Substitutions in an antibody Fv modelled against an Entamoeba histolytica coiled-coil protein

The target was a coiled-coil protein from Entamoeba histolytica, possibly a single domain of it: MVGLSKADVRRTFKTYAMGKNVITVDDAYEMFRDMDDGFKKTIDEFKVDFEQFDENKDEVLDVEEVWKLYKHYYPDEEY

The starting Fv, with heavy chain (HC) and light chain (LC) each numbered sequentially, was: VH: QVQLQESGAEVMKPGASVKISCKATGYTYTFLGAEWMKQRPGGGLEYIGEINLKKQSGYYNEKFKGKATFTADTSSNTAYMQLSSLTSEDSAVYYCARTMFVVDYWGQGTTLTVSS VL: DIELTQSPATLSVTPGDSVSLSCRASQSVEDDLHWYQQKSHEPPRLLIKYINERESGIPSRFSGSGSGTDFTLSINSVETEDFGMYFCGQTYDYLSTFGGGTKLEIK

The predicted pose of the binder on its target:
């Protein structure tokens, strides 16, 4: 499912972060695969992209960083 | 159009258990997160908890640990909540709601009446 | 737990009046604050998400504002179908909570 609003991505983030304010690479990978049946990246390819948005290099992303990663993959969608 | 269909109203005796279902239809994504809420007469909403259908794991409001148990069947997009050891305090309307997105779809509610 | 305090508990108004409903959080919920309407014998309906984003099909007379801990739902020119209960709810914390509600009733 693509074309999600920022609000939809925030809620999905909460579900996959399991109540935390940050998400690991493994949980984020599962999230993106579940949001989009056509998501084709391997975990290794996804990790490279994930790390580009990890501003403080702590191996997790917060919800704002996940939103930026989402927009990186779906830049032409109306939000 | 997404719909959440809850199971029908229940009349139960104290000490019994009940299992309420919540089936999602009109939706194509593979995994369903469900939230559960309780509303007693006179109106306040209490969050009971939620289940992630893919992980088959739930997070419970501390007030409902030991009272509520969540399960799910991902093949049918159905979430379940079991309430055990029923008392009159459990008489309420129980709603399920979608978790995967901002709570924008609510079930019709399941009325539970516990009386002797 | 994050407590949401709604005020007033009841608003009695005549159709055509404009009203504001308050929701105050015990700690910051950033923009994770949502408004629901509940009419008698119906489930709640999402009106506004993330402070000020109206759901599809919600009339423009409904608007939301605020930030952090103080939030307002405004209804400009109340119509007869608007009478009912209004709840705020937060999803900032994993364990969501709701306010106690404001009843909007005909004067």

All structures and effects reported here were computed by modelling the interface, and none was measured.

The first mutant, HC G33S/V103E, altered CDR-H1 and CDR-H3 of a starting design whose position on the target was uncertain. It was predicted to bind better and became the template. HC S33 grazed target R11 and T15, and HC E103 made no stable contact, so the contacts did not explain the gain.

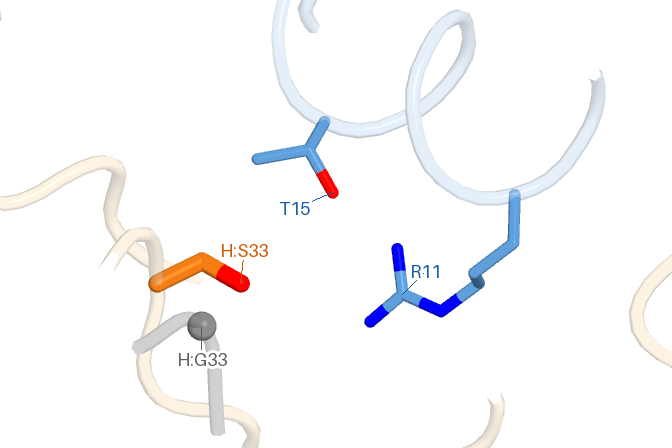
HC G33S with target R11 and T15, showing the old side chain in gray, the new one in orange and target residues in blue. Only one of the repeated predictions is pictured each time, with dashes for its possible hydrogen bonds; the description keeps to bonds found in a majority of the models.

LC E30R replaced a CDR-L1 glutamate that formed a salt bridge with target R10. The calculation disfavored it. No reliable pose remained, probably because an attractive charge pair had become a repulsive one.

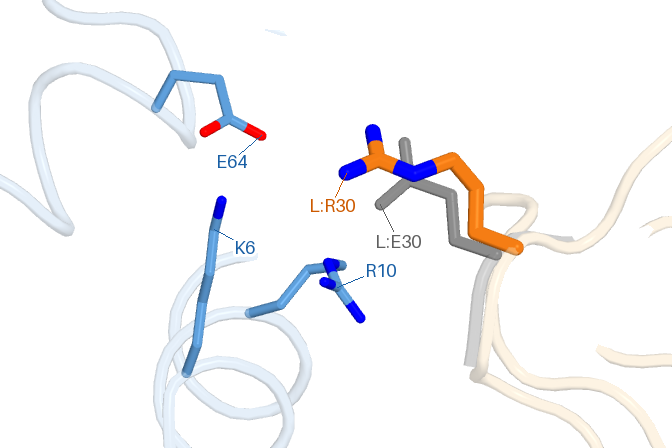
LC E30R with target K6, R10 and E64.

HC E50N/F101L changed a CDR-H2 glutamate paired with target R11 and a CDR-H3 phenylalanine resting on target T12. The mutant was predicted to bind much worse. It could not be placed with confidence, which may have reflected the lost charge, the altered packing or both.

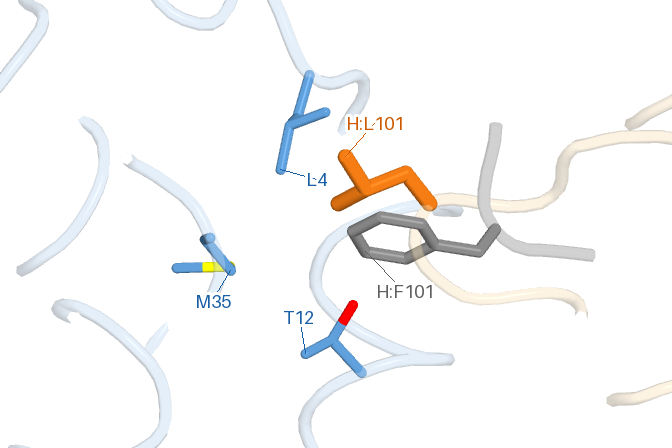
HC F101L with target L4, T12 and M35.

In HC G58T/F101V/D104Q, the old glycine had brushed target M18, the phenylalanine had packed against target T12, and the aspartate had no lasting contact. The calculation favored this mutant, making it the template. HC V101 packed against target L4 and M35, while the other two positions contributed no new contacts. HC E50 took over from HC N52 against target M18, HC K55 reached target Y16, and LC Y94 reached target A17. The compact valine may have suited the hydrophobic patch, although its effect was not isolated.

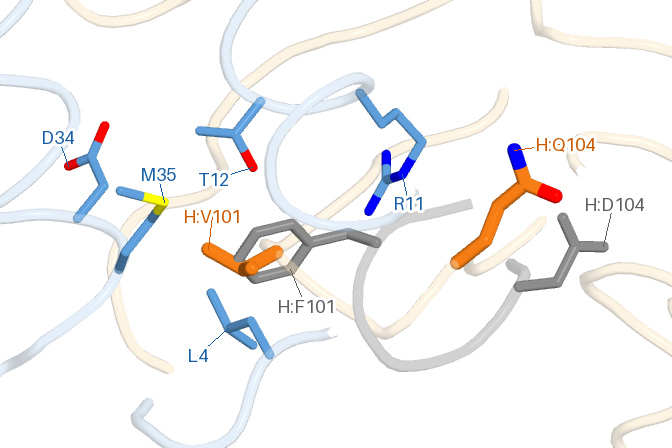
HC F101V and D104Q with target L4, T12, D34 and M35.

HC Y59F/V101F with LC E30D changed residues that contacted target M18 and G19, L4 and M35, and R10, respectively. By the model, this mutant was less likely to bind. HC F59 lost M18, HC F101 traded L4 for T12, and the shorter LC D30 hardly reached R10. HC N52 also shifted from target T15 to M18, and HC L32 left target D34. Several small losses may have added up.

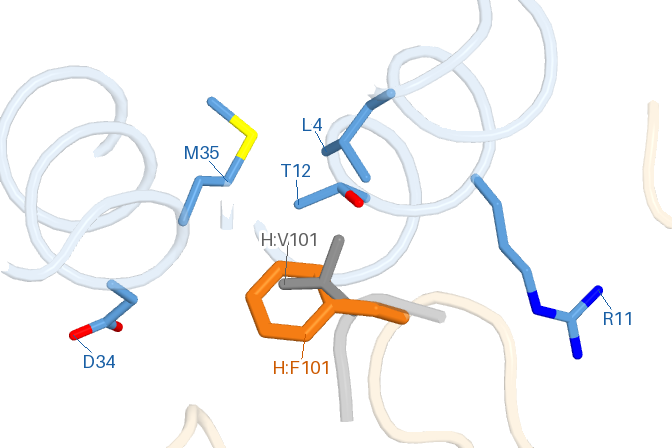
HC V101F with target L4, T12, D34 and M35.

HC L32Y with LC D93P replaced a CDR-H1 leucine lying against target D34 and a CDR-L3 aspartate whose backbone hydrogen-bonded to target K14. The pair was predicted to be harmful. The proline kept that bond, but the tyrosine found no stable contact and may have been too large. LC D32 gained a salt bridge with target K14, while LC E53 came close to the like-charged target D8.

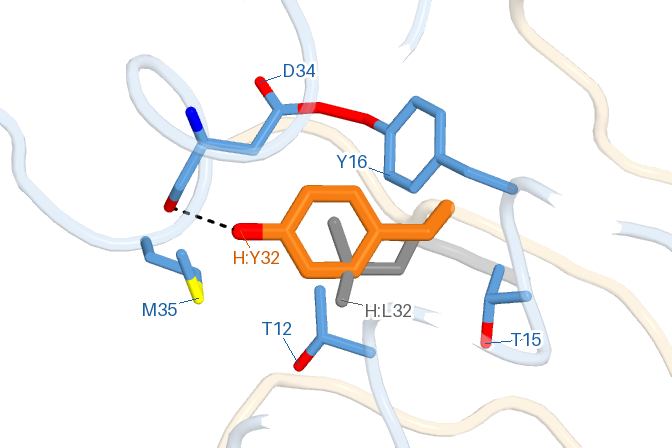
HC L32Y with target T15, Y16 and D34.

HC L32Y/N52S/V102I was combined with LC D31Q. The original residues had, in order, packed against target D34, hydrogen-bonded to the backbone of target T15, packed against target D8, and formed a salt bridge with target R10. The calculation strongly disfavored the mutant. It had no dependable pose, and the loss of two polar anchors was a plausible but unproven cause.

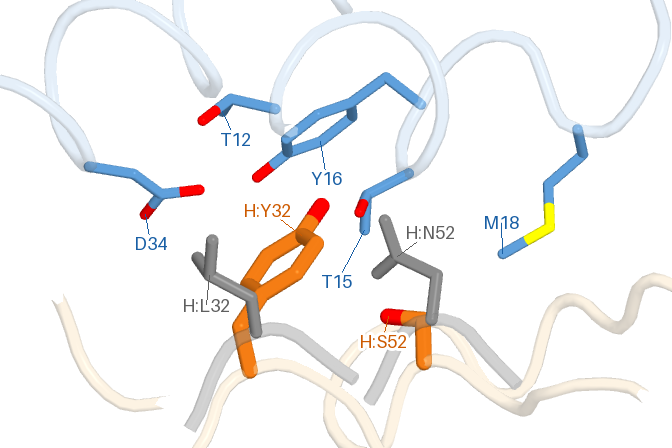
HC L32Y and N52S, overlaid on the template's pose, with target T15, Y16, M18 and D34.

HC N52H was combined with LC D31E/T91D/Y94G. HC N52 had contacted target T15, LC D31 had paired with target R10, the LC T91 backbone had bonded to target K14, and LC Y94 had lain across target K14, A17, G19 and K20. The mutant was predicted to bind better and was carried forward. HC H52 packed against target T15, Y16 and M18, LC E31 added packing to the R10 salt bridge, and LC D91 kept the backbone bond while bringing negative charge near K14. The HC V102 backbone also bonded to target R11. These gains apparently outweighed the loss of most contacts at LC 94, the LC E30 salt bridge and two other hydrogen bonds.

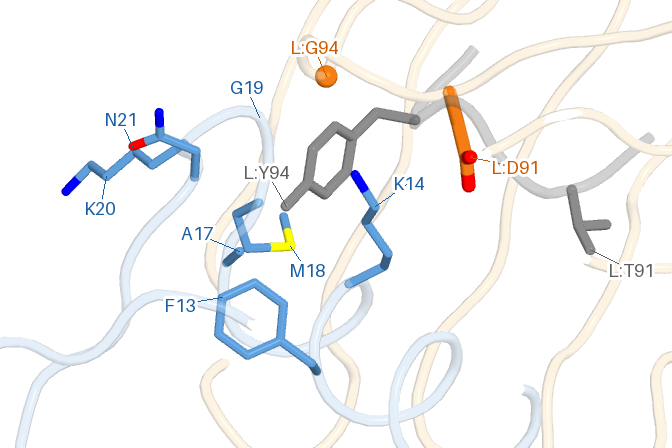
LC Y94G and T91D with target K14, A17, G19 and K20.

HC V102I with LC Y50H altered the valine bonded to target R11 and a CDR-L2 tyrosine that covered target A7, R10 and R11. Binding was predicted to be worse. The isoleucine kept its backbone bond and touched target D8, but the histidine retained only A7, and LC E30 replaced LC E31 at R10. The smaller ring probably covered the two arginines less well.

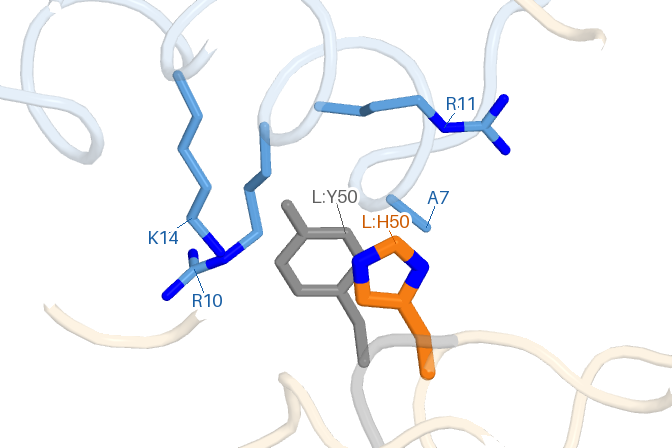
LC Y50H with target A7, R10, R11 and K14.

HC E50Y/S57V with LC E55Q changed two residues beside target M18 and a glutamate paired with target R11. The model made this mutant far less likely to bind. No trustworthy pose emerged, possibly because of crowding near M18 or the missing counter-charge for R11.

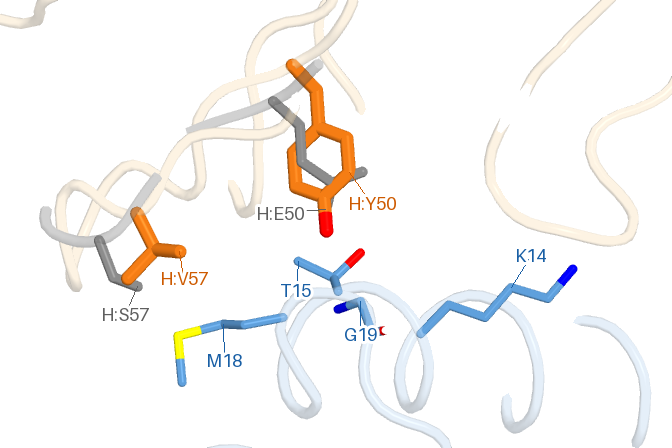
HC E50Y and S57V with target K14, T15, M18 and G19.

HC T58W with LC E53W put tryptophans in place of a threonine skimming target M18 and a glutamate that hydrogen-bonded to target S5, near A7 and D8. The pair was predicted to be very harmful. HC W58 added no contacts, and LC W53 packed against S5 and A7 without the hydrogen bond. HC S33, E50 and K55 lost packing against target T15, M18 and D27, respectively. The added bulk may have shifted the Fv, outweighing any relief of repulsion from D8.

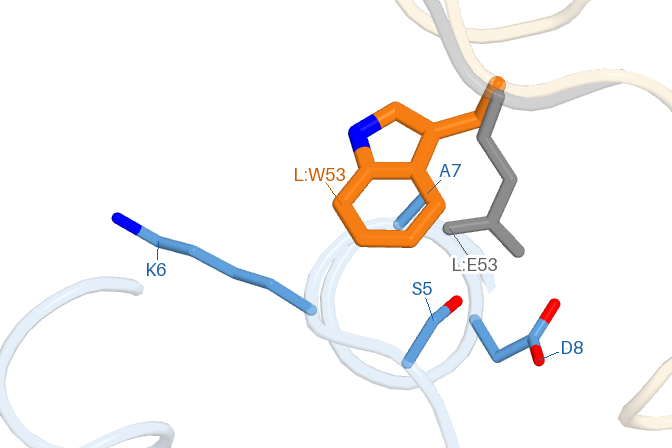
LC E53W with target S5, A7 and D8.

HC M100S shortened a CDR-H3 residue that only grazed target R11. The substitution was predicted to be helpful and entered the template. The serine touched R11 just as lightly, and HC L32 lost contact with target T12, so the contacts offered no explanation.

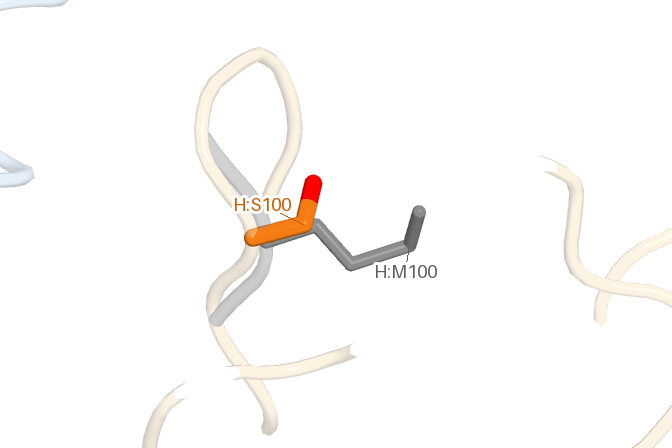
HC M100S, with no target residue near enough to be drawn.

HC T30K/F31D/V102I changed two CDR-H1 residues without stable contacts and the valine bonded to target R11. Predicted binding was essentially unchanged, and the template was kept. HC K30 formed a salt bridge with target D34, and HC I102 preserved the backbone bond. This tolerance of isoleucine suggested that LC Y50H had caused the earlier decline.

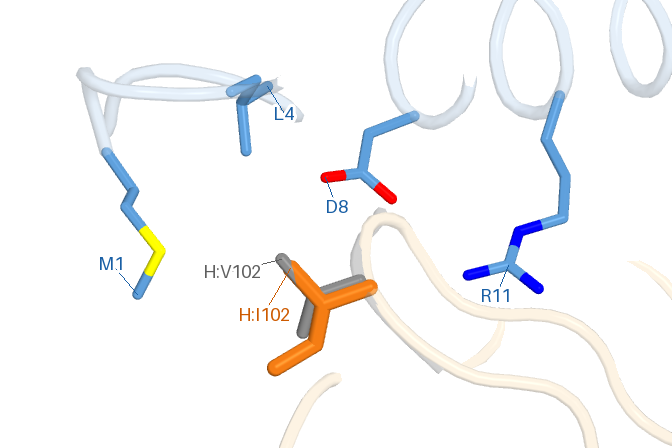
HC V102I with target L4, D8 and R11.

HC L32W/Y59F replaced the leucine on target T15 and D34 and the tyrosine on target M18 and G19. The mutant was predicted to bind far worse. The tryptophan moved to target T12, the phenylalanine lost stable contact, and HC S33, H52 and K55 each lost packing. Both changes echoed earlier disfavored mutants, suggesting limited room at HC 32 and a possible role for the HC Y59 hydroxyl.

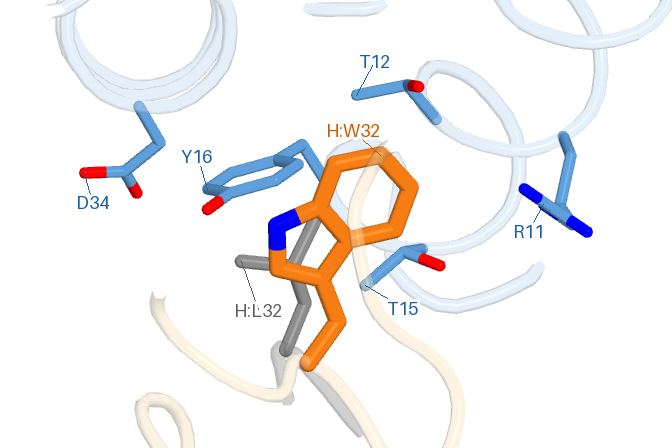
HC L32W with target T12, T15, Y16 and D34.

HC T30K was tested alone, replacing a threonine with no lasting target contact. It was predicted to be harmless but no improvement. The lysine likewise found no stable partner.

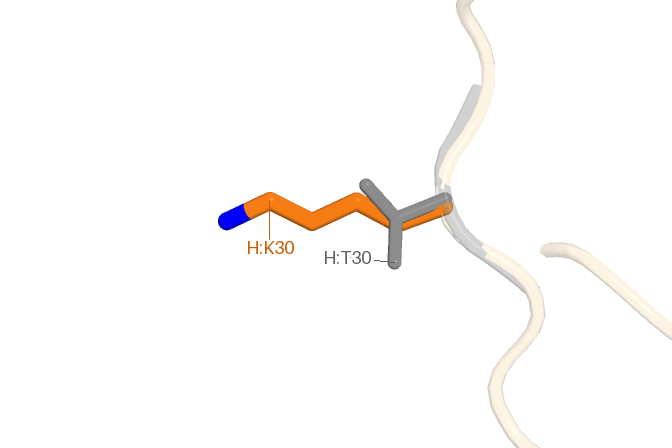
HC T30K, with no target residue within drawing range.

HC T30K/S57D added a change to the CDR-H2 serine that brushed target M18. The calculation showed no real preference between mutant and template. HC K30 now paired with target D37, while HC D57 remained marginal. The lysine's varying partners suggested a mobile side chain at the rim of the interface.

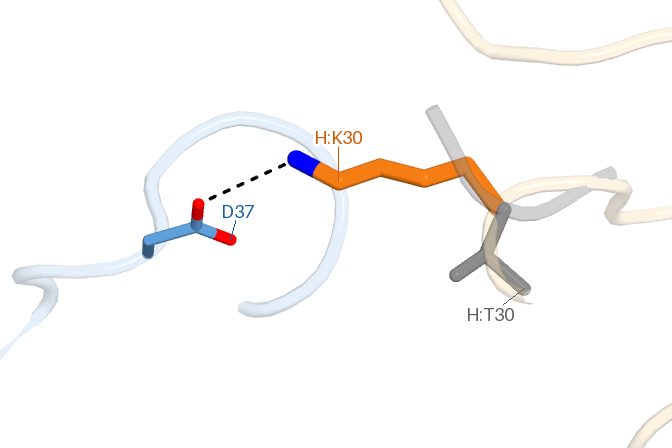
HC T30K with target D37.

HC T30K/S57D/V102I combined changes at the non-contacting threonine, the serine near target M18 and the valine bonded to target R11. By the model, it was about as likely to bind as the template. HC K30 paired with target D34, the backbone bond persisted, and HC K54 gained a hydrogen bond to target Y16, all without evident benefit.

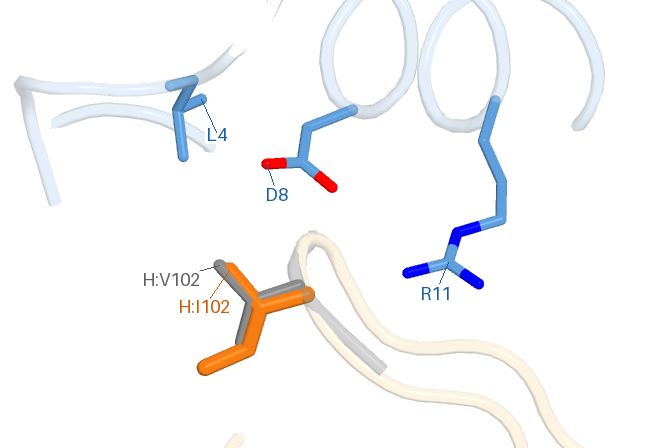
HC V102I with target L4, D8 and R11.

The best design thus carried HC G33S/N52H/G58T/M100S/F101V/V103E/D104Q and LC D31E/T91D/Y94G. It had a confidently modelled interface and was predicted to bind far better than the starting Fv.

Its sequence was: VH: QVQLQESGAEVMKPGASVKISCKATGYTYTFLSAEWMKQRPGGGLEYIGEIHLKKQSTYYNEKFKGKATFTADTSSNTAYMQLSSLTSEDSAVYYCARTSVVEQYWGQGTTLTVSS VL: DIELTQSPATLSVTPGDSVSLSCRASQSVEEDLHWYQQKSHEPPRLLIKYINERESGIPSRFSGSGSGTDFTLSINSVETEDFGMYFCGQDYDGLSTFGGGTKLEIK

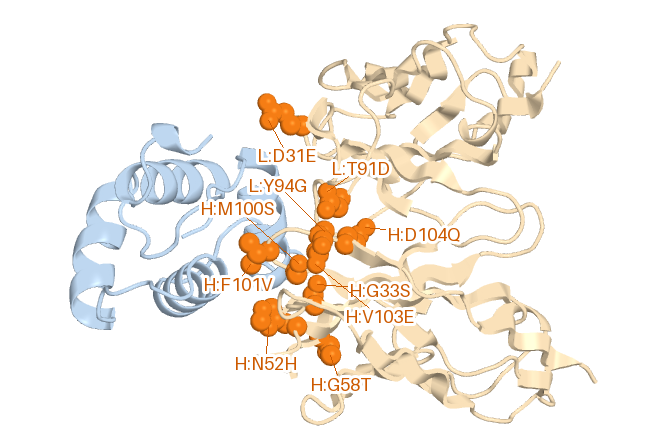
The final complex, with the target in pale blue, the binder in pale orange and side chains differing from the start as orange spheres.

Overall, the predictions favored matched charges around a closely packed center. Acidic LC E31, D32, E55 and D91 met target R10, R11 and K14, while basic HC K54 and K55 met target D27, E30 and D34, and LC K49 paired with target D8. Aromatic LC Y50 covered target A7, R10 and R11, and HC H52 and Y59 covered the stretch from target T15 to G19. Modest aliphatic side chains suited HC 32, against target T15 and D34, and HC 101, against target L4 and M35. A small serine was preferred to methionine at HC 100, and HC 102 accepted valine or isoleucine.

The predictions disfavored positive charge facing target R10. They also disfavored mutants that removed acids at HC 50 or LC 31, 53 or 55, placed large aromatics at HC 32 or 58, or replaced the tyrosines at HC 59 or LC 50, although these changes were only tested in combinations. Extra salt bridges from HC 30 brought no predicted gain.